Designing a nanobody against YloU

How does a binder grip a surface that offers tiny methyl groups in one place and long, charged side chains in the next? That is the problem at this site on the alkaline shock family protein YloU from Pseudonocardia, where an alanine-rich helix lies beside strands carrying leucine and arginine. All structures and binding effects here are model predictions, and experiments might show something different.

Target sequence: MPDVPDRAADVAAAVLAHPDIARLDGGPFGTVASYRPGRRRLLGVRIGAGDEPVELAVVVRLGTPLPQLAEELGAVVRGVLGPVPVEVTFSDVVSAPGPAAARPGGDRPDP

Starting nanobody: QVQLQESGGGLVQAGGSLRLSCAAAGRTDGIIVMGWFRQAPGKEREFVGTMILSNGNTYYADSVKGRFIISRDNAKNTVYLQMNSLKPEDTAVYYCAAVDEDDEPFGEFNYWGQGTQVTVSS

The two are predicted to dock like this:
Amino acid sequence: MPDVPDRAADVAAAVLAHPDIARLDGGPFGTVASYRPGRRRLLGVRIGAGDEPVELAVVVRLGTPLPQLAEELGAVVRGVLGPVPVEVTFSDVVSAPGPAAARPGGDRPDP
Amino acid sequence: QVQLQESGGGLVQAGGSLRLSCAAAGRTDGIIVMGWFRQAPGKEREFVGTMILSNGNTYYADSVKGRFIISRDNAKNTVYLQMNSLKPEDTAVYYCAAVDEDDEPFGEFNYWGQGTQVTVSS
């Protein structure tokens, strides 16, 4: 089967497309992650078994109050996966839109 | 690994339209999200809009909803920003950015273009 559905990557894309999300991260212990055979580990999204909550860990931009953003992210996840409980960890809040431009060399153009 | 190049900026009168292009080159097969950001003089860079490449779904900042439309060509290496009903407050340098699922760290916009100037005069 060359095309196994990669639902964690679909969740990650939908979360990263949200205006208030700066990036995904692994949470306080690096454990919010998905393993994808043949690809790098995806941090920030963990889809559990059965009715276990989907876990998100995100760095967010200043703006939307966090409880409202958690509701919005829950809706984003459920738009991809269907009715599942979602737990959101907010790892950090950054003051400016956009992540650092981490081109080769690691330099940032602007916040 | 990925290079982004914006084009299509310029000077336009208020109420007018422009279409920006962002061409992606290099190893583009891992790109999952492309987006547009802008930075006006003296302001911080702000989100304009994004597209999820697998399904075409788009997201926009409130300030541009209904006026700006993100689209892509069939080759999926070029994303466009159609800007309609332009206002002087849309004046900014517009940047294209991309998320690549195969990059380190995965989970952020790691690739950025050099920017293209859009100037809207009254």

Residues are numbered sequentially along each chain, not by an antibody scheme. Each trial modifies the baseline, the best design so far, with substitutions in the binding loops CDR1, CDR2 or CDR3.

1. What does F106S do in CDR3? The variant ranks far lower than the starting design. The binder's Phe106 rests against target Ala12 and Leu42, and with serine there is no reliable model of the complex. Removing the ring probably leaves this nonpolar patch uncovered.

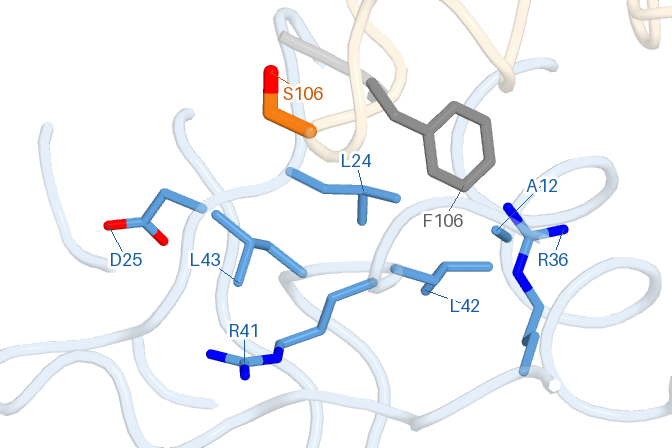
F106S overlaid on the earlier pose, with the old side chain gray, the new one orange and target residues, including Ala12 and Leu42, blue. These views use one predicted model apiece and draw its polar contacts as dashes; a bond that most other predictions lack is treated as absent in the text.

2. How does the CDR3 pair E101V/F109Q fare? It is predicted to bind much more weakly. The binder's Glu101 forms salt bridges with target Arg36 and Arg39, despite lying near target Asp6, while its Phe109 grazes target Leu16. Valine cannot make those bridges, but the variant's placement is uncertain and either substitution could be responsible.

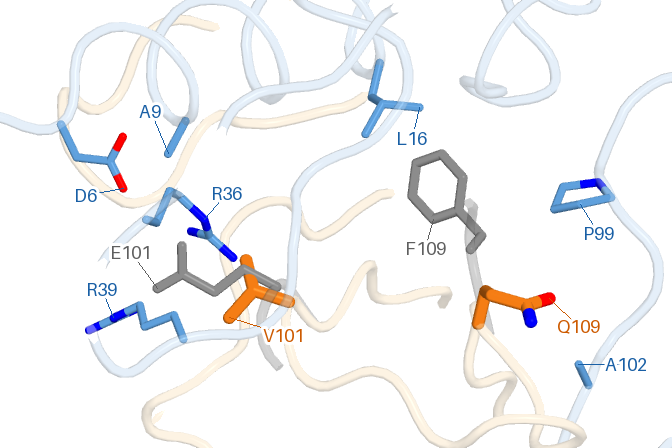
E101V/F109Q overlaid on the earlier pose, with target Asp6, Leu16, Arg36 and Arg39.

3. What about P105D, also in CDR3? This design ranks higher and becomes the baseline. Proline has no lasting target contact, whereas aspartate forms a salt bridge with target Arg41. The binder's Glu104 and Phe106 also gain backbone hydrogen bonds to that arginine's backbone, suggesting that replacing the rigid proline helps the loop lie along the strand.

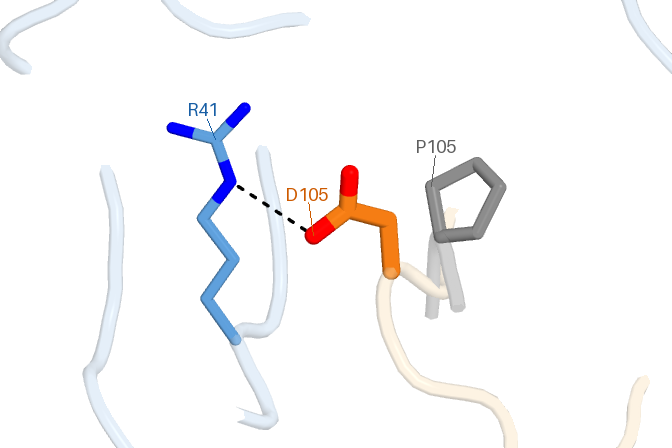
P105D beside target Arg41, with the old binder overlaid on the new pose.

4. Where does E104R/F106S/G107I leave the design? Far lower in the ranking. Binder position 104 loses its backbone bond to target Arg41, and Ser106 meets target Arg23 instead of the ring's partners, Ala9, Arg36 and Leu42. The new isoleucine reaches target Leu42 and Leu43, but the nanobody shifts and its Thr50 loses a hydrogen bond to the helix.

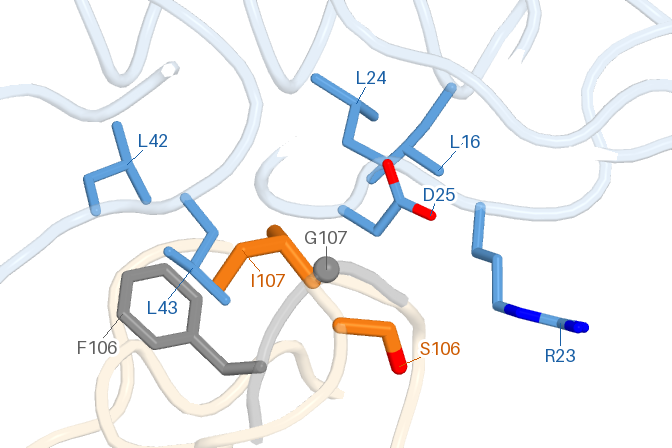
F106S/G107I near target Arg23, Leu24, Leu42 and Leu43, with the old binder overlaid on the new pose.

5. What does F106S do with the binder's Asp105 in place? It underperforms the baseline in silico. Serine keeps the backbone bonds to target Arg41 and Leu43 and adds a side-chain hydrogen bond to the Arg41 backbone. That apparently does not repay the lost packing against target Ala9, Arg36 and Leu42.

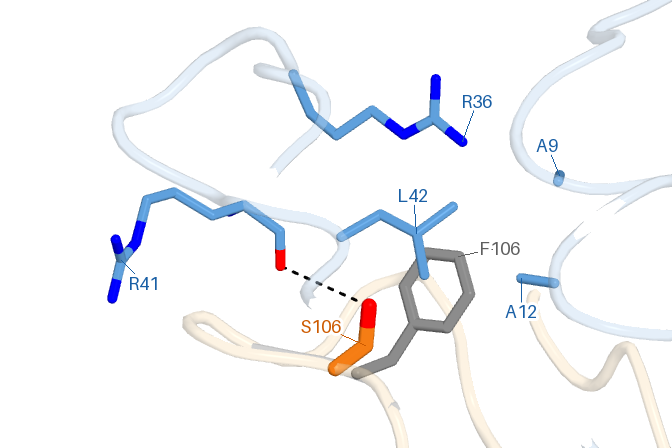
F106S with target Ala9, Arg36, Arg41 and Leu42.

6. How do two leucines, I32L/F106L, compare with the baseline? Predicted binding is much weaker. In CDR1, Leu32 only brushes target Ala13, where isoleucine sits snugly. The binder's Leu106 retains target Leu42 but loses the ring's other contacts and both backbone bonds. Staying hydrophobic seems insufficient when the shapes change.

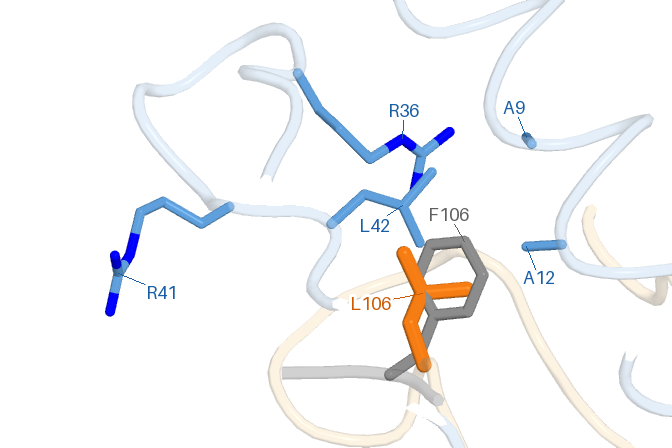
F106L with target Ala9, Ala12, Arg36 and Leu42.

7. What follows from V33S/Y59R/D105Q, one substitution per loop? The design ranks far lower, and no dependable pose emerges. In the baseline, binder Val33 covers target Ala13 and Ala17, Tyr59 also meets Ala17, and Asp105 pairs with target Arg41. More polar groups at the helix and a lost negative charge could each contribute.

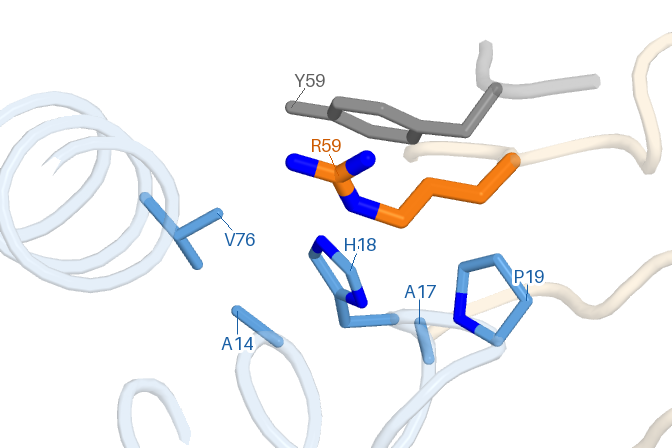
Y59R with target Ala17, His18 and Pro19.

8. And I52T/D105P? This pair underperforms by a wide margin in silico. In CDR2, Ile52 spans target Ala13, Ala14 and Ala17, while the smaller threonine reaches only Ala13. The restored proline has no salt bridge to target Arg41, and the shifted binder loses the backbone bond from its Glu104 to that residue.

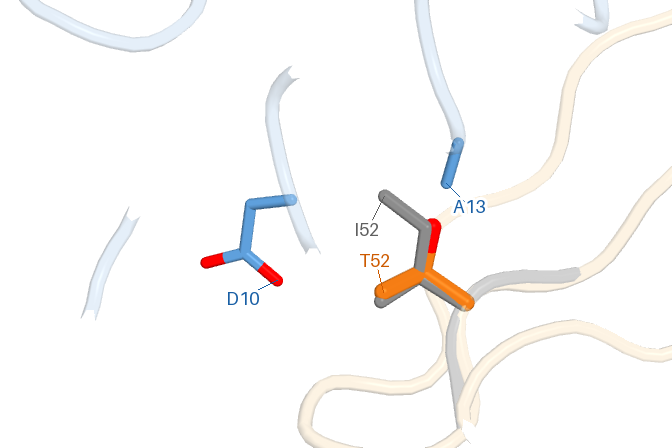
I52T near target Asp10 and Ala13, with the old binder overlaid on the new pose.

9. What is the effect of Y59W/E108R? The variant is predicted to bind more tightly, and both substitutions carry forward. In CDR2, Trp59 touches target His18 and Pro19 as well as Ala17. The binder's Arg108 lies against target Arg23, as glutamate did. The pose shifts, and binder Glu101 gains a salt bridge to target Arg39 while Asp105 loses its bridge to target Arg41. The broader ring may help, but neither substitution is tested alone.

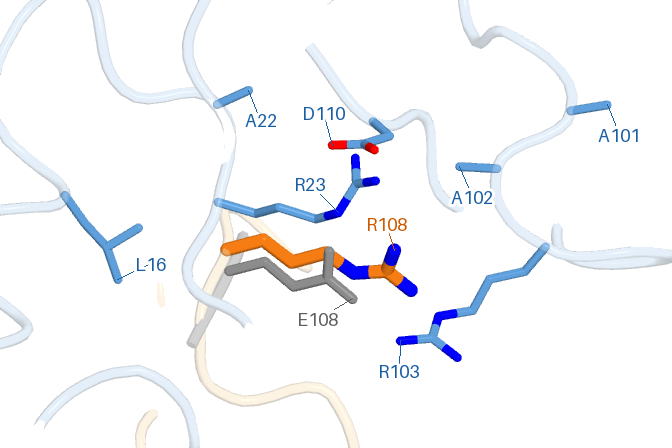
E108R with target Leu16, Arg23, Arg103 and Asp110.

10. How does I52E/D105F/G107N perform? It ranks lower. The binder's Phe105 finds target Arg108 and Pro109, and its Asn107 adds contacts with target Leu24, but position 52 lets go of target Ala17. Placing a carboxylate against nonpolar alanines may cost more than the added contacts return.

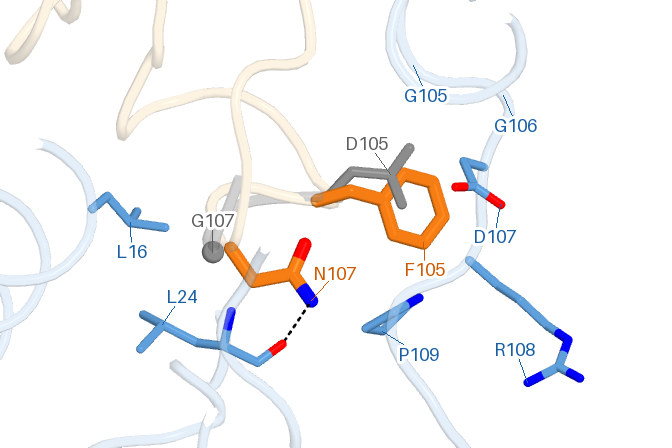
D105F/G107N with target Leu24, Arg108 and Pro109.

11. What happens with E101I/D102L/F106S in CDR3? The combination outperforms the baseline in silico and replaces it. Both acids give up their salt bridges, but binder Ile101 now nestles against target Ala9, Arg36 and Leu42, and the backbone of Leu102 bonds to target Arg40. The binder's Ser106 hydrogen-bonds to the backbone of target Arg41 and Leu43, and in the shifted pose its Glu104 and Asp105 regain their links to Arg41. Isoleucine plausibly takes over the ring's packing job, which would explain why serine is acceptable here yet costly alone.

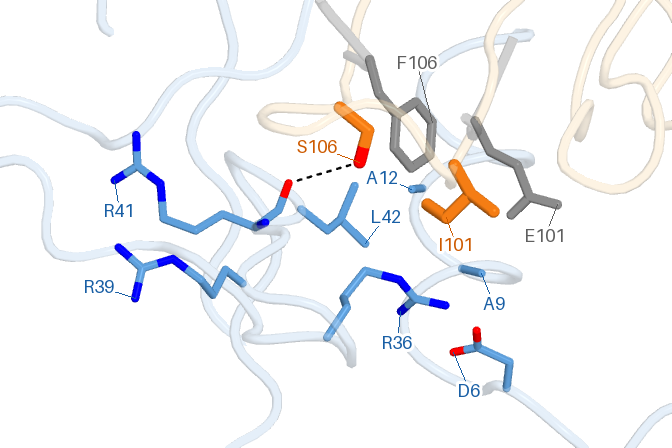
E101I/F106S with target Ala9, Arg36, Arg41 and Leu42.

12. Where does T50L/I101D/R108K land? Far below the baseline, with no trustworthy pose. Leucine lacks the hydroxyl that lets Thr50 in CDR2 bond to the backbone of target Ala17, and aspartate puts charge where binder Ile101 meets target Ala9 and Leu42. Either seems more disruptive than lysine, which preserves the charge at binder position 108.

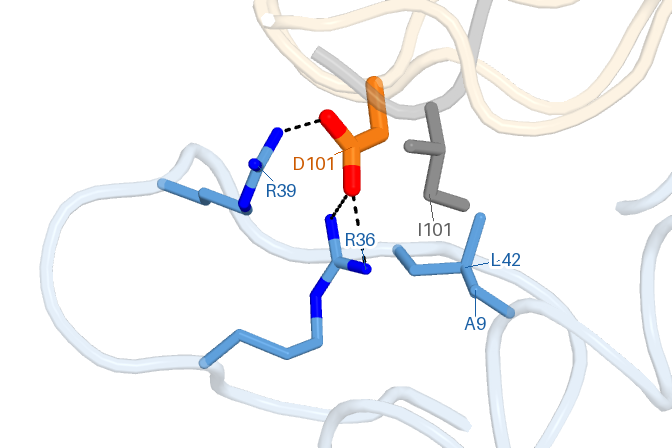
I101D with target Ala9, Arg36, Arg39 and Leu42.

13. What comes of I32V/D105E/N110Q, each a change of one carbon? Modelled binding is much weaker. Binder Val32 still touches target Ala13 and position 110 still has no stable partner, but Glu105 misses the salt bridge to target Arg41. The pose moves, and binder Val99 leaves target Leu16. Side-chain length may matter at 105, though this trial cannot isolate it.

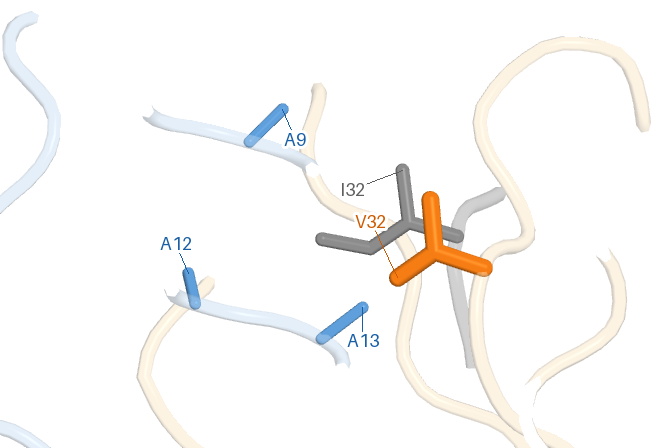
I32V with target Ala9, Ala12 and Ala13.

14. How does S106D fare near the target's arginines? It ranks lower. Serine's hydrogen bonds to target Arg41 and Leu43 give way to a backbone bond with target Leu24, and binder Ile101 loses touch with target Arg36. Aspartate cannot donate a side-chain hydrogen bond as serine does, which may unsettle the strand pairing.

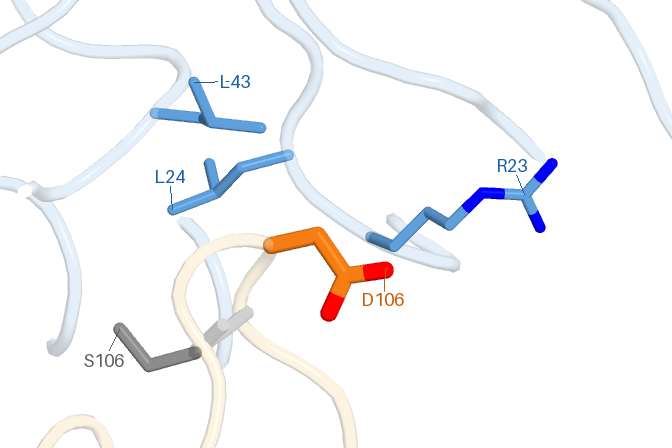
S106D near target Arg23, Leu24 and Leu43, with the old binder overlaid on the new pose.

15. What does S54R/L102I/N110R bring? The ranking is essentially unchanged, so the baseline stays. In CDR2, Arg54 turns a glancing contact with target Asp10 into a salt bridge. Binder Ile102 keeps the backbone bond to target Arg40, and Arg110 merely skims target Gly106 and Asp107. The new bridge may do little more than repay the cost of shedding water.

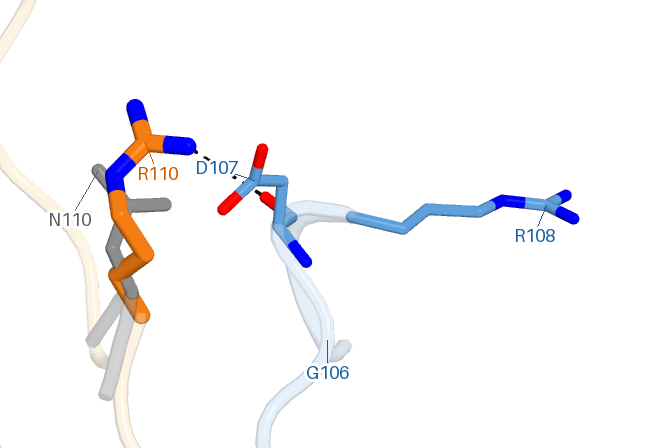
N110R with target Gly106, Asp107 and Arg108.

16. How do two tyrosines, W59Y/S106Y, perform? They are predicted to weaken binding greatly. Binder Tyr59 reaches the same target residues as tryptophan, so the contacts reveal no loss there. Its Tyr106 leans on target Leu42 and Leu43 and still hydrogen-bonds to the strand, but the backbone-to-backbone pairing disappears, along with bonds from binder Leu102 and Glu104. A ring may crowd a loop that already holds Ile101.

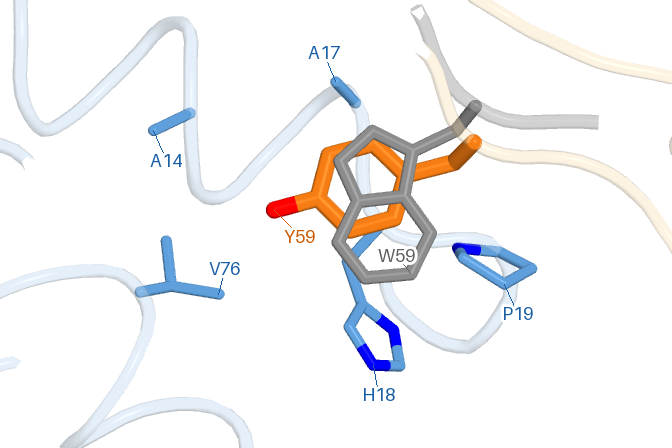
W59Y with target Ala17, His18 and Pro19.

The best design overall comes from trial 11 and carries Y59W/E101I/D102L/P105D/F106S/E108R. It ranks far higher than the start, and its interface is predicted with confidence.

Final nanobody: QVQLQESGGGLVQAGGSLRLSCAAAGRTDGIIVMGWFRQAPGKEREFVGTMILSNGNTWYADSVKGRFIISRDNAKNTVYLQMNSLKPEDTAVYYCAAVDILDEDSGRFNYWGQGTQVTVSS

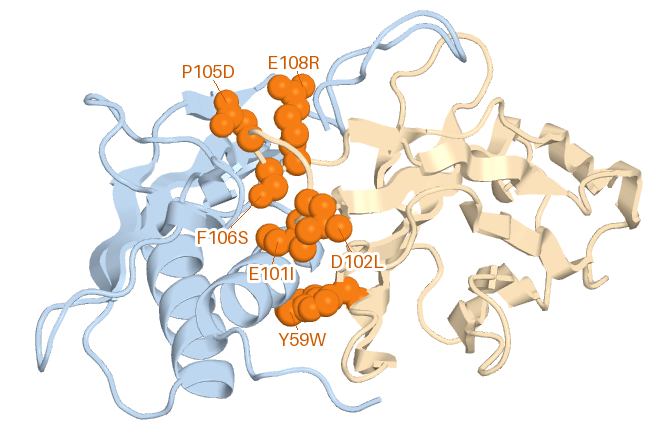
The final complex, with the target pale blue, the binder pale orange and side chains that differ from the start as orange spheres.

So what does YloU want from a binder? Along the target helix and the adjoining loop, the predictions favor nonpolar cover from binder Ile32, Val33, Phe47, Ile52, Val99 and an aromatic residue at 59, with Thr50 supplying a hydrogen bond. Along the strands, they favor backbone pairing from binder positions 104, 106 and 107, with aspartate at 105 facing target Arg41. The patch around target Leu42 appears to need a hydrophobic partner: either Phe106 or, in the higher-ranking arrangement, Ile101 accompanied by a small serine at 106.

The predictions argue against removing the ring at binder position 106 without replacing its packing, and against putting aspartate there. Combinations that bring polar groups to binder positions 33 or 52, replace Asp105, or enlarge Gly107 also rank lower, although the individual effects of those substitutions remain unresolved.